# Nanobody edits against a protein-L-isoaspartate O-methyltransferase

The target is protein-L-isoaspartate O-methyltransferase from Mariprofundus sp. EBB-1. Its site is an arginine-rich surface spanning helix, strands and loops. All structures and binding effects here are computational predictions, with no experimental measurement behind them.

Target: MVNDQLIAKGIHDERVLATMLSVPRHIFVDAALAARAYHDCALPIGCGQTISQPYMVARMTQLLELQGHERVLEIGTGCGYQTAVLSRMCRRVYSIERIQALHERARQNLRSARHANVMLKCADGLVGWEEYAPFDAIIVTAGGFGSDIWLQQLKPGGFLLFPEGDAGQHRLVRRQKQARGFTEQYFDACTFVPLLEGVHHH

Starting nanobody: QVQLVESGGGLVQSGDSLRLSCTASGRTEDLIGLGWYRQAPGKRRELVADIDLEGPDEYADSVKGRFTISRDNTKDTVYLQMNSLKPEDTAVYYCNAQAGEDLEGYWGKGTQVTVSS

Predicted starting complex, target first:
């Protein structure tokens, strides 16, 4: 079912498709929502946040063009589902969540699903993760306008992928870091939760 | 909780070798990566070498062929053999551990390596 829907929507990377089959999405949602976990829809995860639809997770993963050796920064861990998918596609995932309750839930989910090549931090995602920079790729799962800090923490030739725009009117943007500046491409229209600064402890 | 203690730093001449060691203690059974980072004055911290349990070792391009990372699992110790040292290798070298179960990173206090020309 997931493969058929993803292929029909233009997901063609076989490693991404295999990863989407292998990661147990139902572990990352509330038990009451488990029957809907494999429908191609976003679901609530608490704290005003959502787990992205399977298509969007697969699409964003494919757009990073991962080869397996990468150190990837994710801004917005959420429930950990995108994190788990990324962890099967690269060497290490470094993931930041600003909301403490989601950070702890993602830790539990990722341990339960046996995703060991993941590092988590509860922090302000706008500052990135300087200690492990630069990254081969950066993915942001909340809508906004980008950050010079993220571009500074990206290796030359690396991709920064984020939903750009005002609330309710996002479009996926992929920036590729050059020797000076970046180039960018626009992809799918989308809707993500807004990117917020700071740390939320409650 | 994991504690990391580095040793083996010092002042050497260009072309010399040094061997750094880092011993991990505490809850070490779930560590997934052990490695070395370095920070030169005025520069950001950068990866030097990293051991992964399931994959190949990783090296910065600037040290490939000169540096070798190794691990002694019976002692929870990682080594960095640094050959053909250059003045640009001058930095504080930090041990880093990445833990699977806790999903957290740990850093040593660092050891200074200075390479004079």

Numbering runs sequentially along each chain, not by an antibody scheme. Initially, the nanobody's acidic CDR2 meets target Arg91 and Arg92, CDR3 reaches target Arg107, Arg111 and Leu120, and the framework covers target Tyr132. Each design is built on and compared with the best so far, called the template. Edited residues are always the nanobody's.

## CDR3 and its neighboring loops

With leucine in place of Gly33 and lysine in place of Glu104, computed binding goes up. Leu33 makes no steady contact, and position 104 loses its salt bridge to target Arg107. New hydrogen bonds, from nanobody Gln98 to the backbone of target Val118 and from nanobody Glu101 to target Arg107, may compensate. Both edits enter the template.

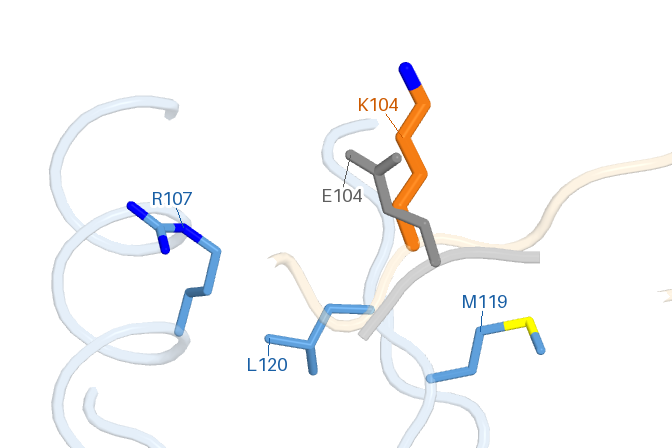
Lysine (orange) in place of Glu104 (gray), with target Arg107, Met119 and Leu120 (blue). The close-ups each come from a single predicted structure, whose polar contacts are dashed; the text goes by what most predictions agree on, which may be fewer bonds.

A design with glutamine in place of Pro56 and tryptophan in place of both Glu101 and Asp102 scores far below the template. Trp101 still rests against target Arg111 but loses the backbone hydrogen bonds to it and Arg107. Removing two acids beside these arginines is plausibly costly.

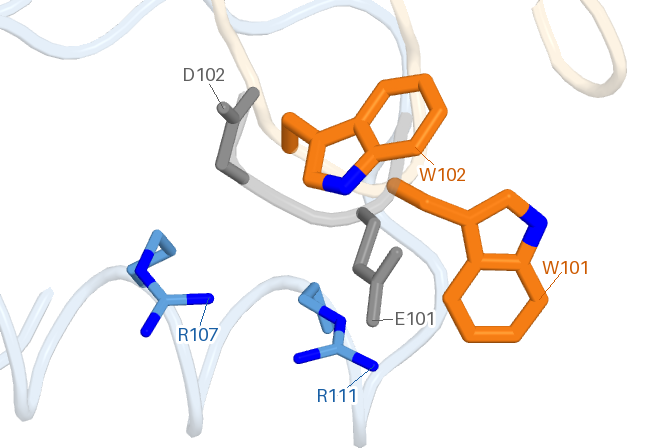
Tryptophan in place of Glu101 and Asp102, with target Arg107 and Arg111.

Arginine in place of Leu34, phenylalanine in place of Asp57 and glutamate in place of Gln98 make the modelled interaction much weaker. No reliable complex emerges. Leu34 lies against target Arg92 in the template, so an arginine there may be repelled.

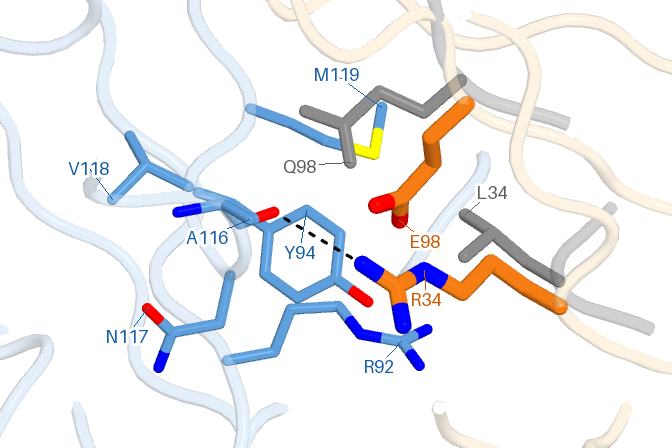
Glutamate in place of Gln98 and arginine in place of Leu34, with target Arg92, Tyr94 and Met119.

With serine in place of Asp30 and phenylalanine in place of Leu34, computed binding drops sharply. Position 30 stays clear of the target, while Phe34 gives up leucine's packing on target Arg92, perhaps because the ring fits poorly.

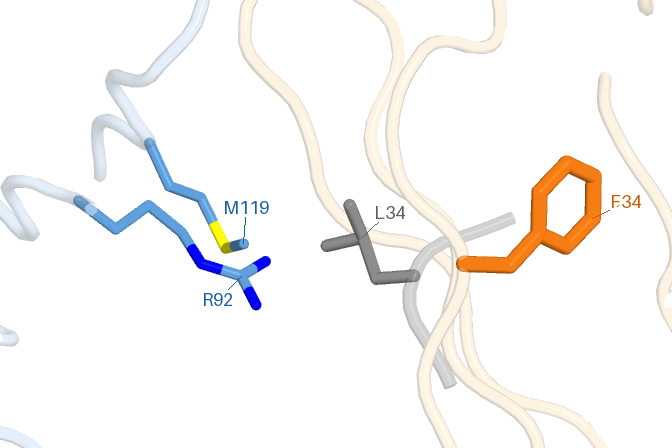
Phenylalanine in place of Leu34, with target Arg92 and Met119.

## CDR2 and target Arg91

Arginine in place of Asp52, Asp57 and Gly105 is expected to give a much weaker binder. The nanobody finds no dependable placement. Both aspartates sit by target Arg91, so reversing their charge probably brings repulsion.

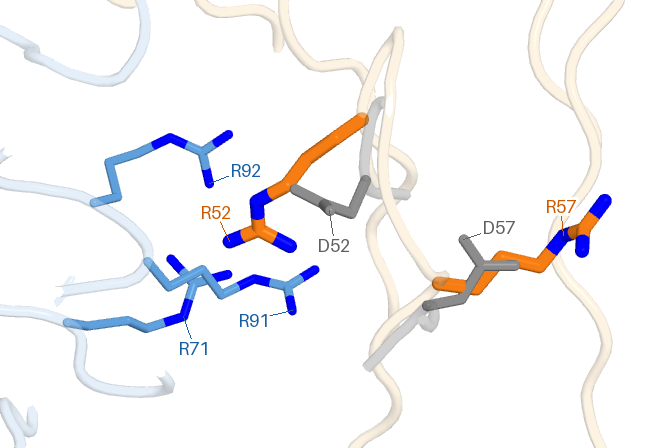
Arginine in place of Asp52 and Asp57, laid onto the template's pose, with target Arg71, Arg91 and Arg92.

Glycine in place of Asp30 with histidine in place of Asp57 scores below the template. His57 gains packing and a hydrogen bond with target Arg91, but nanobody Pro56 loses its backbone bond to that residue, and CDR3 loses bonds to target Val118 and Arg107.

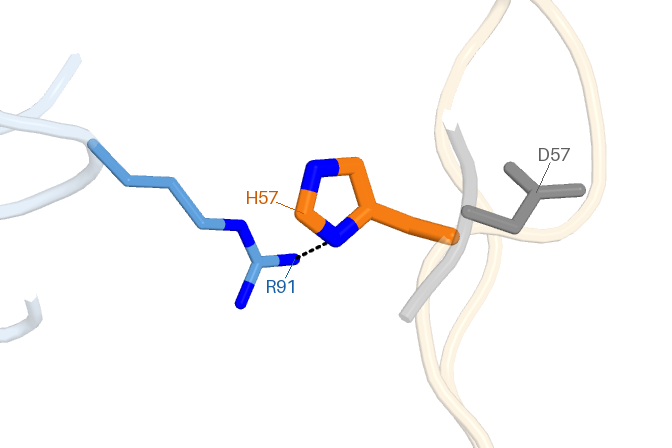
Histidine in place of Asp57, with target Arg91.

The next design has serine in place of Pro56, aspartate in place of Glu58 and methionine in place of Leu103, and its modelled interaction gets stronger. Ser56 adds a hydrogen bond to target Arg91, while the shorter Asp58 keeps a salt bridge only to target Arg71. Flexible Met103 retains the backbone pairing with target Leu120 and extends its packing to target Leu110. All three edits are carried forward, their separate contributions unknown.

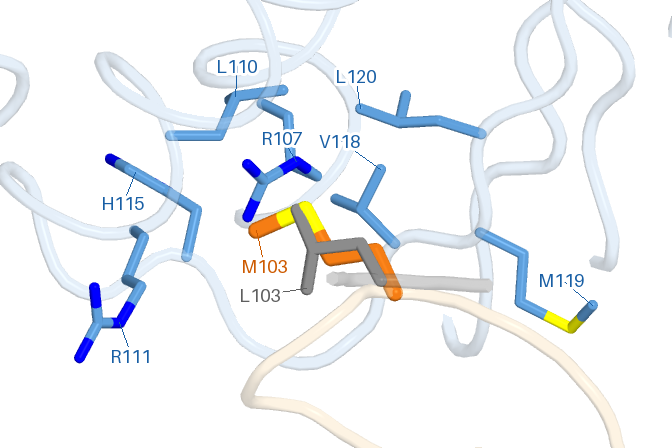
Methionine in place of Leu103, with target Arg107, Leu110, Arg111 and Leu120.

Computed binding goes down with lysine in place of Asp58 and aspartate in place of Glu101. Lys58 reaches the backbone of target His69, but forfeits the Arg71 salt bridge and approaches target Lys155, a likely source of repulsion. Asp101 trades packing on target Arg111 for a backbone hydrogen bond.

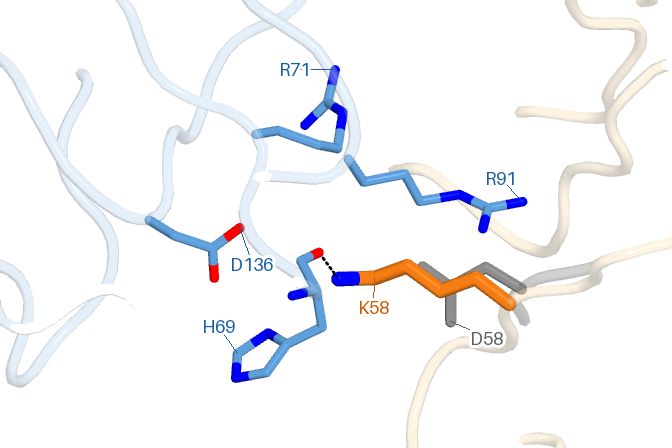
Lysine in place of Asp58, with target His69, Arg71, Arg91 and Asp136.

## The CDR3 tip and CDR1

Tryptophan in place of Glu101 and isoleucine in place of Met103 leave the modelled interaction far weaker. Although Trp101 touches more of the target, Ile103 loses the backbone pairing with target Leu120 and the packing on Arg107, Leu110 and Arg111. Branching next to the backbone may prevent it from seating.

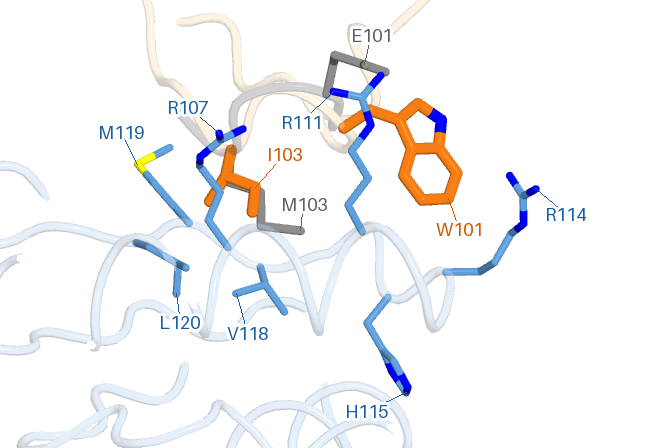
Isoleucine in place of Met103 and tryptophan in place of Glu101, with target Arg107, Arg111 and Leu120.

A design with tyrosine in place of Ile32 and glutamate in place of Asp102 scores above the template. The larger Tyr32 covers target Asn117 as well as Ala116, while Glu102 stays acidic and only grazes target Arg107. Nanobody Met103 gains contact with target Val118, though the salt bridges to target Arg71 disappear. This becomes the template.

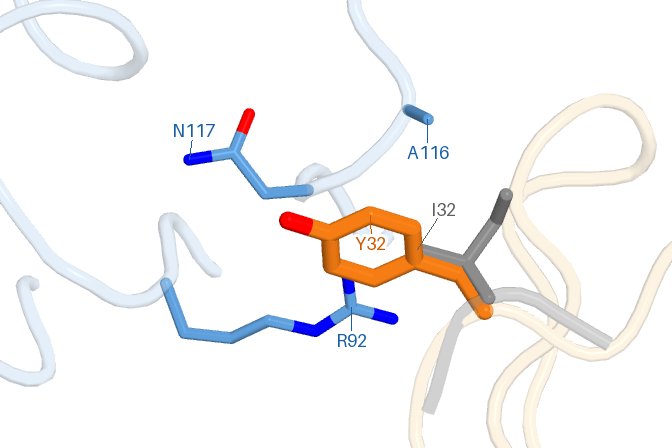
Tyrosine in place of Ile32, with target Arg92, Ala116 and Asn117.

With phenylalanine in place of Tyr32 and leucine in place of Asp52, computed binding falls steeply. Phe32 keeps its contacts and adds target Arg92, and Leu52 leans on target Arg91. The extra packing may not repay removing an acid beside these arginines, and nanobody Trp107 also loses its hydrogen bond to target Glu131.

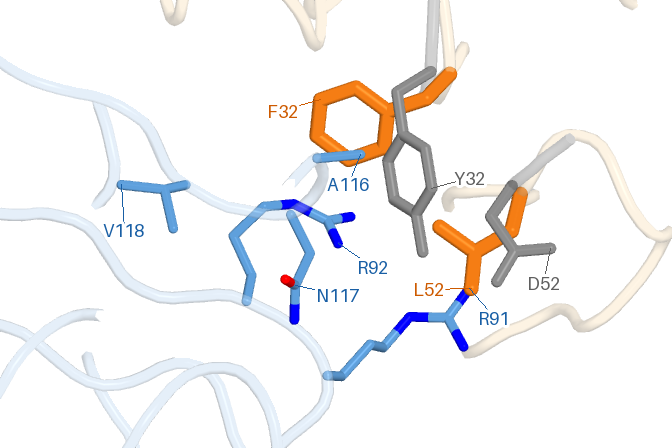
Phenylalanine in place of Tyr32 and leucine in place of Asp52, with target Arg91, Arg92, Ala116 and Asn117.

## The base of CDR2 and the span of CDR3

Serine in place of Asp50, glutamate in place of Ile51 and leucine in place of Glu101 are expected to yield a far weaker binder. Leu101 still meets target Arg111, and Glu51 has no steady partner. Ser50 loses both the salt bridge and the backbone hydrogen bond to target Arg91, probably the main cost.

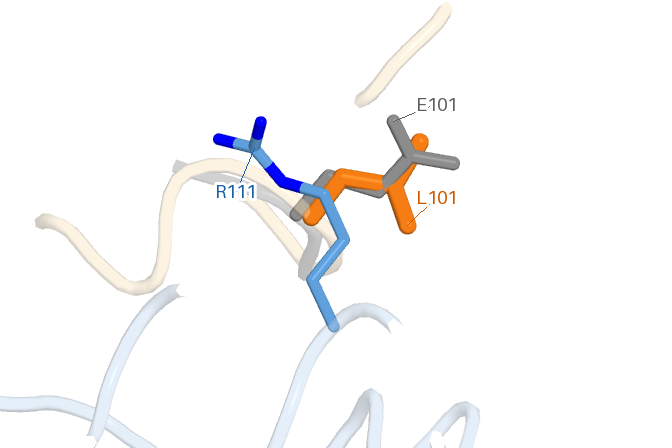
Leucine in place of Glu101, with target Arg111.

Given valine in place of Asp50 and tyrosine in place of Gly100, the design scores far below the template. Its binding mode is unresolved. Valine cannot pair with the charge of target Arg91, and tyrosine may crowd target His115 and Ala116, which glycine only skims.

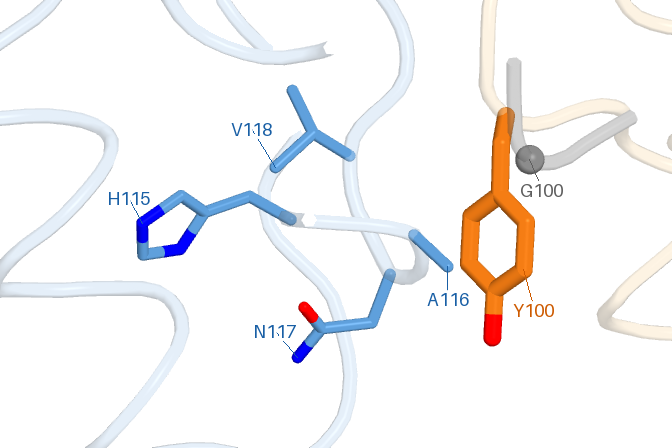
Tyrosine in place of Gly100, laid onto the template's pose, with target His115 to Val118.

Glycine in place of Glu54, threonine in place of Asp57 and valine in place of Lys104 leave computed binding about level. Positions 54 and 57 have little or no contact either way. Val104 removes a positive charge near target Arg107 but makes only glancing contacts. The template stays.

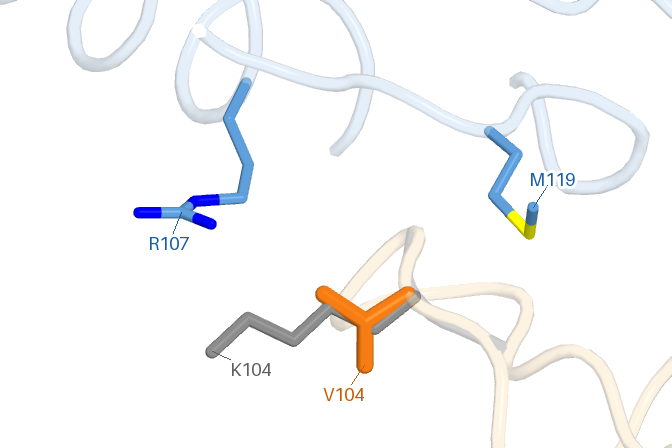
Valine in place of Lys104, with target Arg107 and Met119.

The modelled interaction gets weaker with tryptophan in place of Ala99 and threonine in place of Glu101. Trp99 finds no steady partner, and Thr101 touches target Arg111 without a complementary charge. Nanobody Gln98 also loses its packing on target Tyr94.

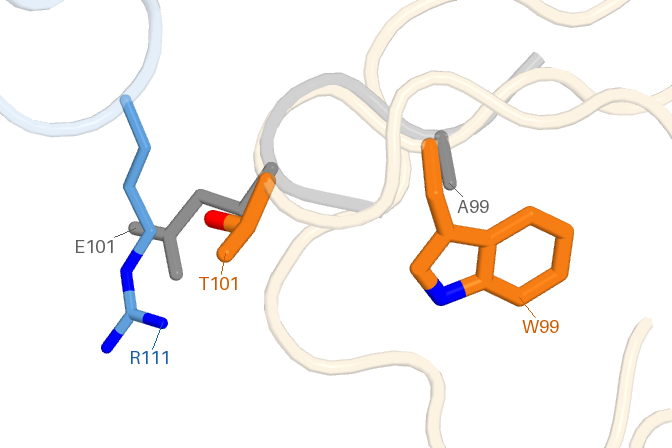
Threonine in place of Glu101 and tryptophan in place of Ala99, with target Arg111.

With glycine in place of Asp50 and leucine in place of Gly100, computed binding goes far down. No trustworthy pose results. Again the design both removes a partner of target Arg91 and adds bulk beside target Ala116, so the causes cannot be separated.

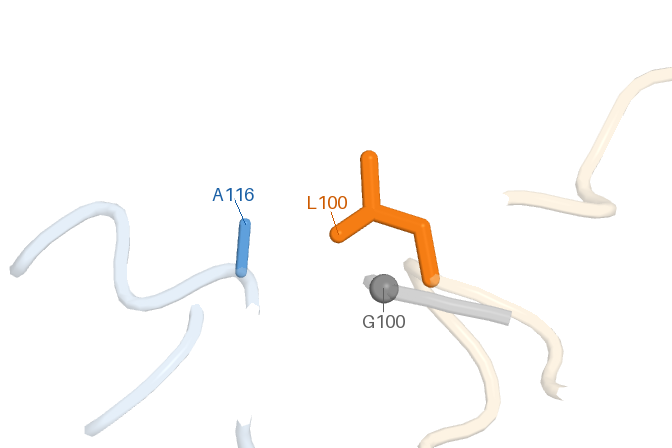
Leucine in place of Gly100, with target Ala116.

Histidine in place of Asp50, glutamate in place of Ser56 and arginine in place of Gly100 make the modelled interaction much weaker. Neither His50 nor Glu56 keeps its bonds to target Arg91. Arg100 settles against target Ala116, possibly displacing nanobody Tyr32, which loses its hold on Ala116 and Asn117.

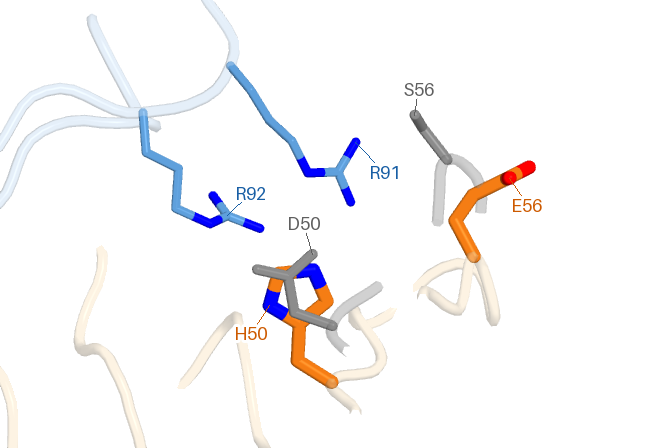
Histidine in place of Asp50 and glutamate in place of Ser56, with target Arg91 and Arg92.

## The assembled interface

The best design carries Tyr32, Leu33, Ser56, Asp58, Glu102, Met103 and Lys104. It scores far above the starting nanobody, with a confidently predicted interface.

Best design: QVQLVESGGGLVQSGDSLRLSCTASGRTEDLYLLGWYRQAPGKRRELVADIDLEGSDDYADSVKGRFTISRDNTKDTVYLQMNSLKPEDTAVYYCNAQAGEEMKGYWGKGTQVTVSS

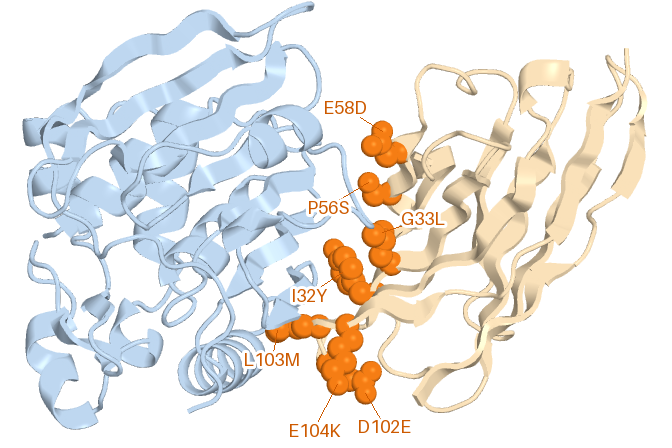
The complex, with the target pale blue, the nanobody pale orange and side chains that differ from the start as orange spheres.

Because edits come in groups, preferences at single positions are inferences. The predictions favor acidic and polar partners for target Arg91: nanobody Asp50 for the salt bridge, Ser56 for hydrogen bonds, and Asp52 and Asp58 alongside. In CDR3 they favor a flexible hydrophobic side chain, Met103, that pairs its backbone with target Leu120 and packs against the helix, with Glu101 beside target Arg111. Nanobody Gln98 hydrogen-bonds to target Arg92 and Tyr94, Tyr32 covers target Ala116 and Asn117, and Leu33 packs on target Arg92. Framework Tyr37 and Trp107 lie against target Tyr132, while Arg44 pairs with target Glu130.

The predictions disfavor designs that replace nanobody Asp50, Asp52 or Glu101, put positive charge in CDR2, enlarge positions 34, 99 or 100, or use isoleucine at 103. Positions 54 and 104 appear more tolerant, and 57 accepts threonine.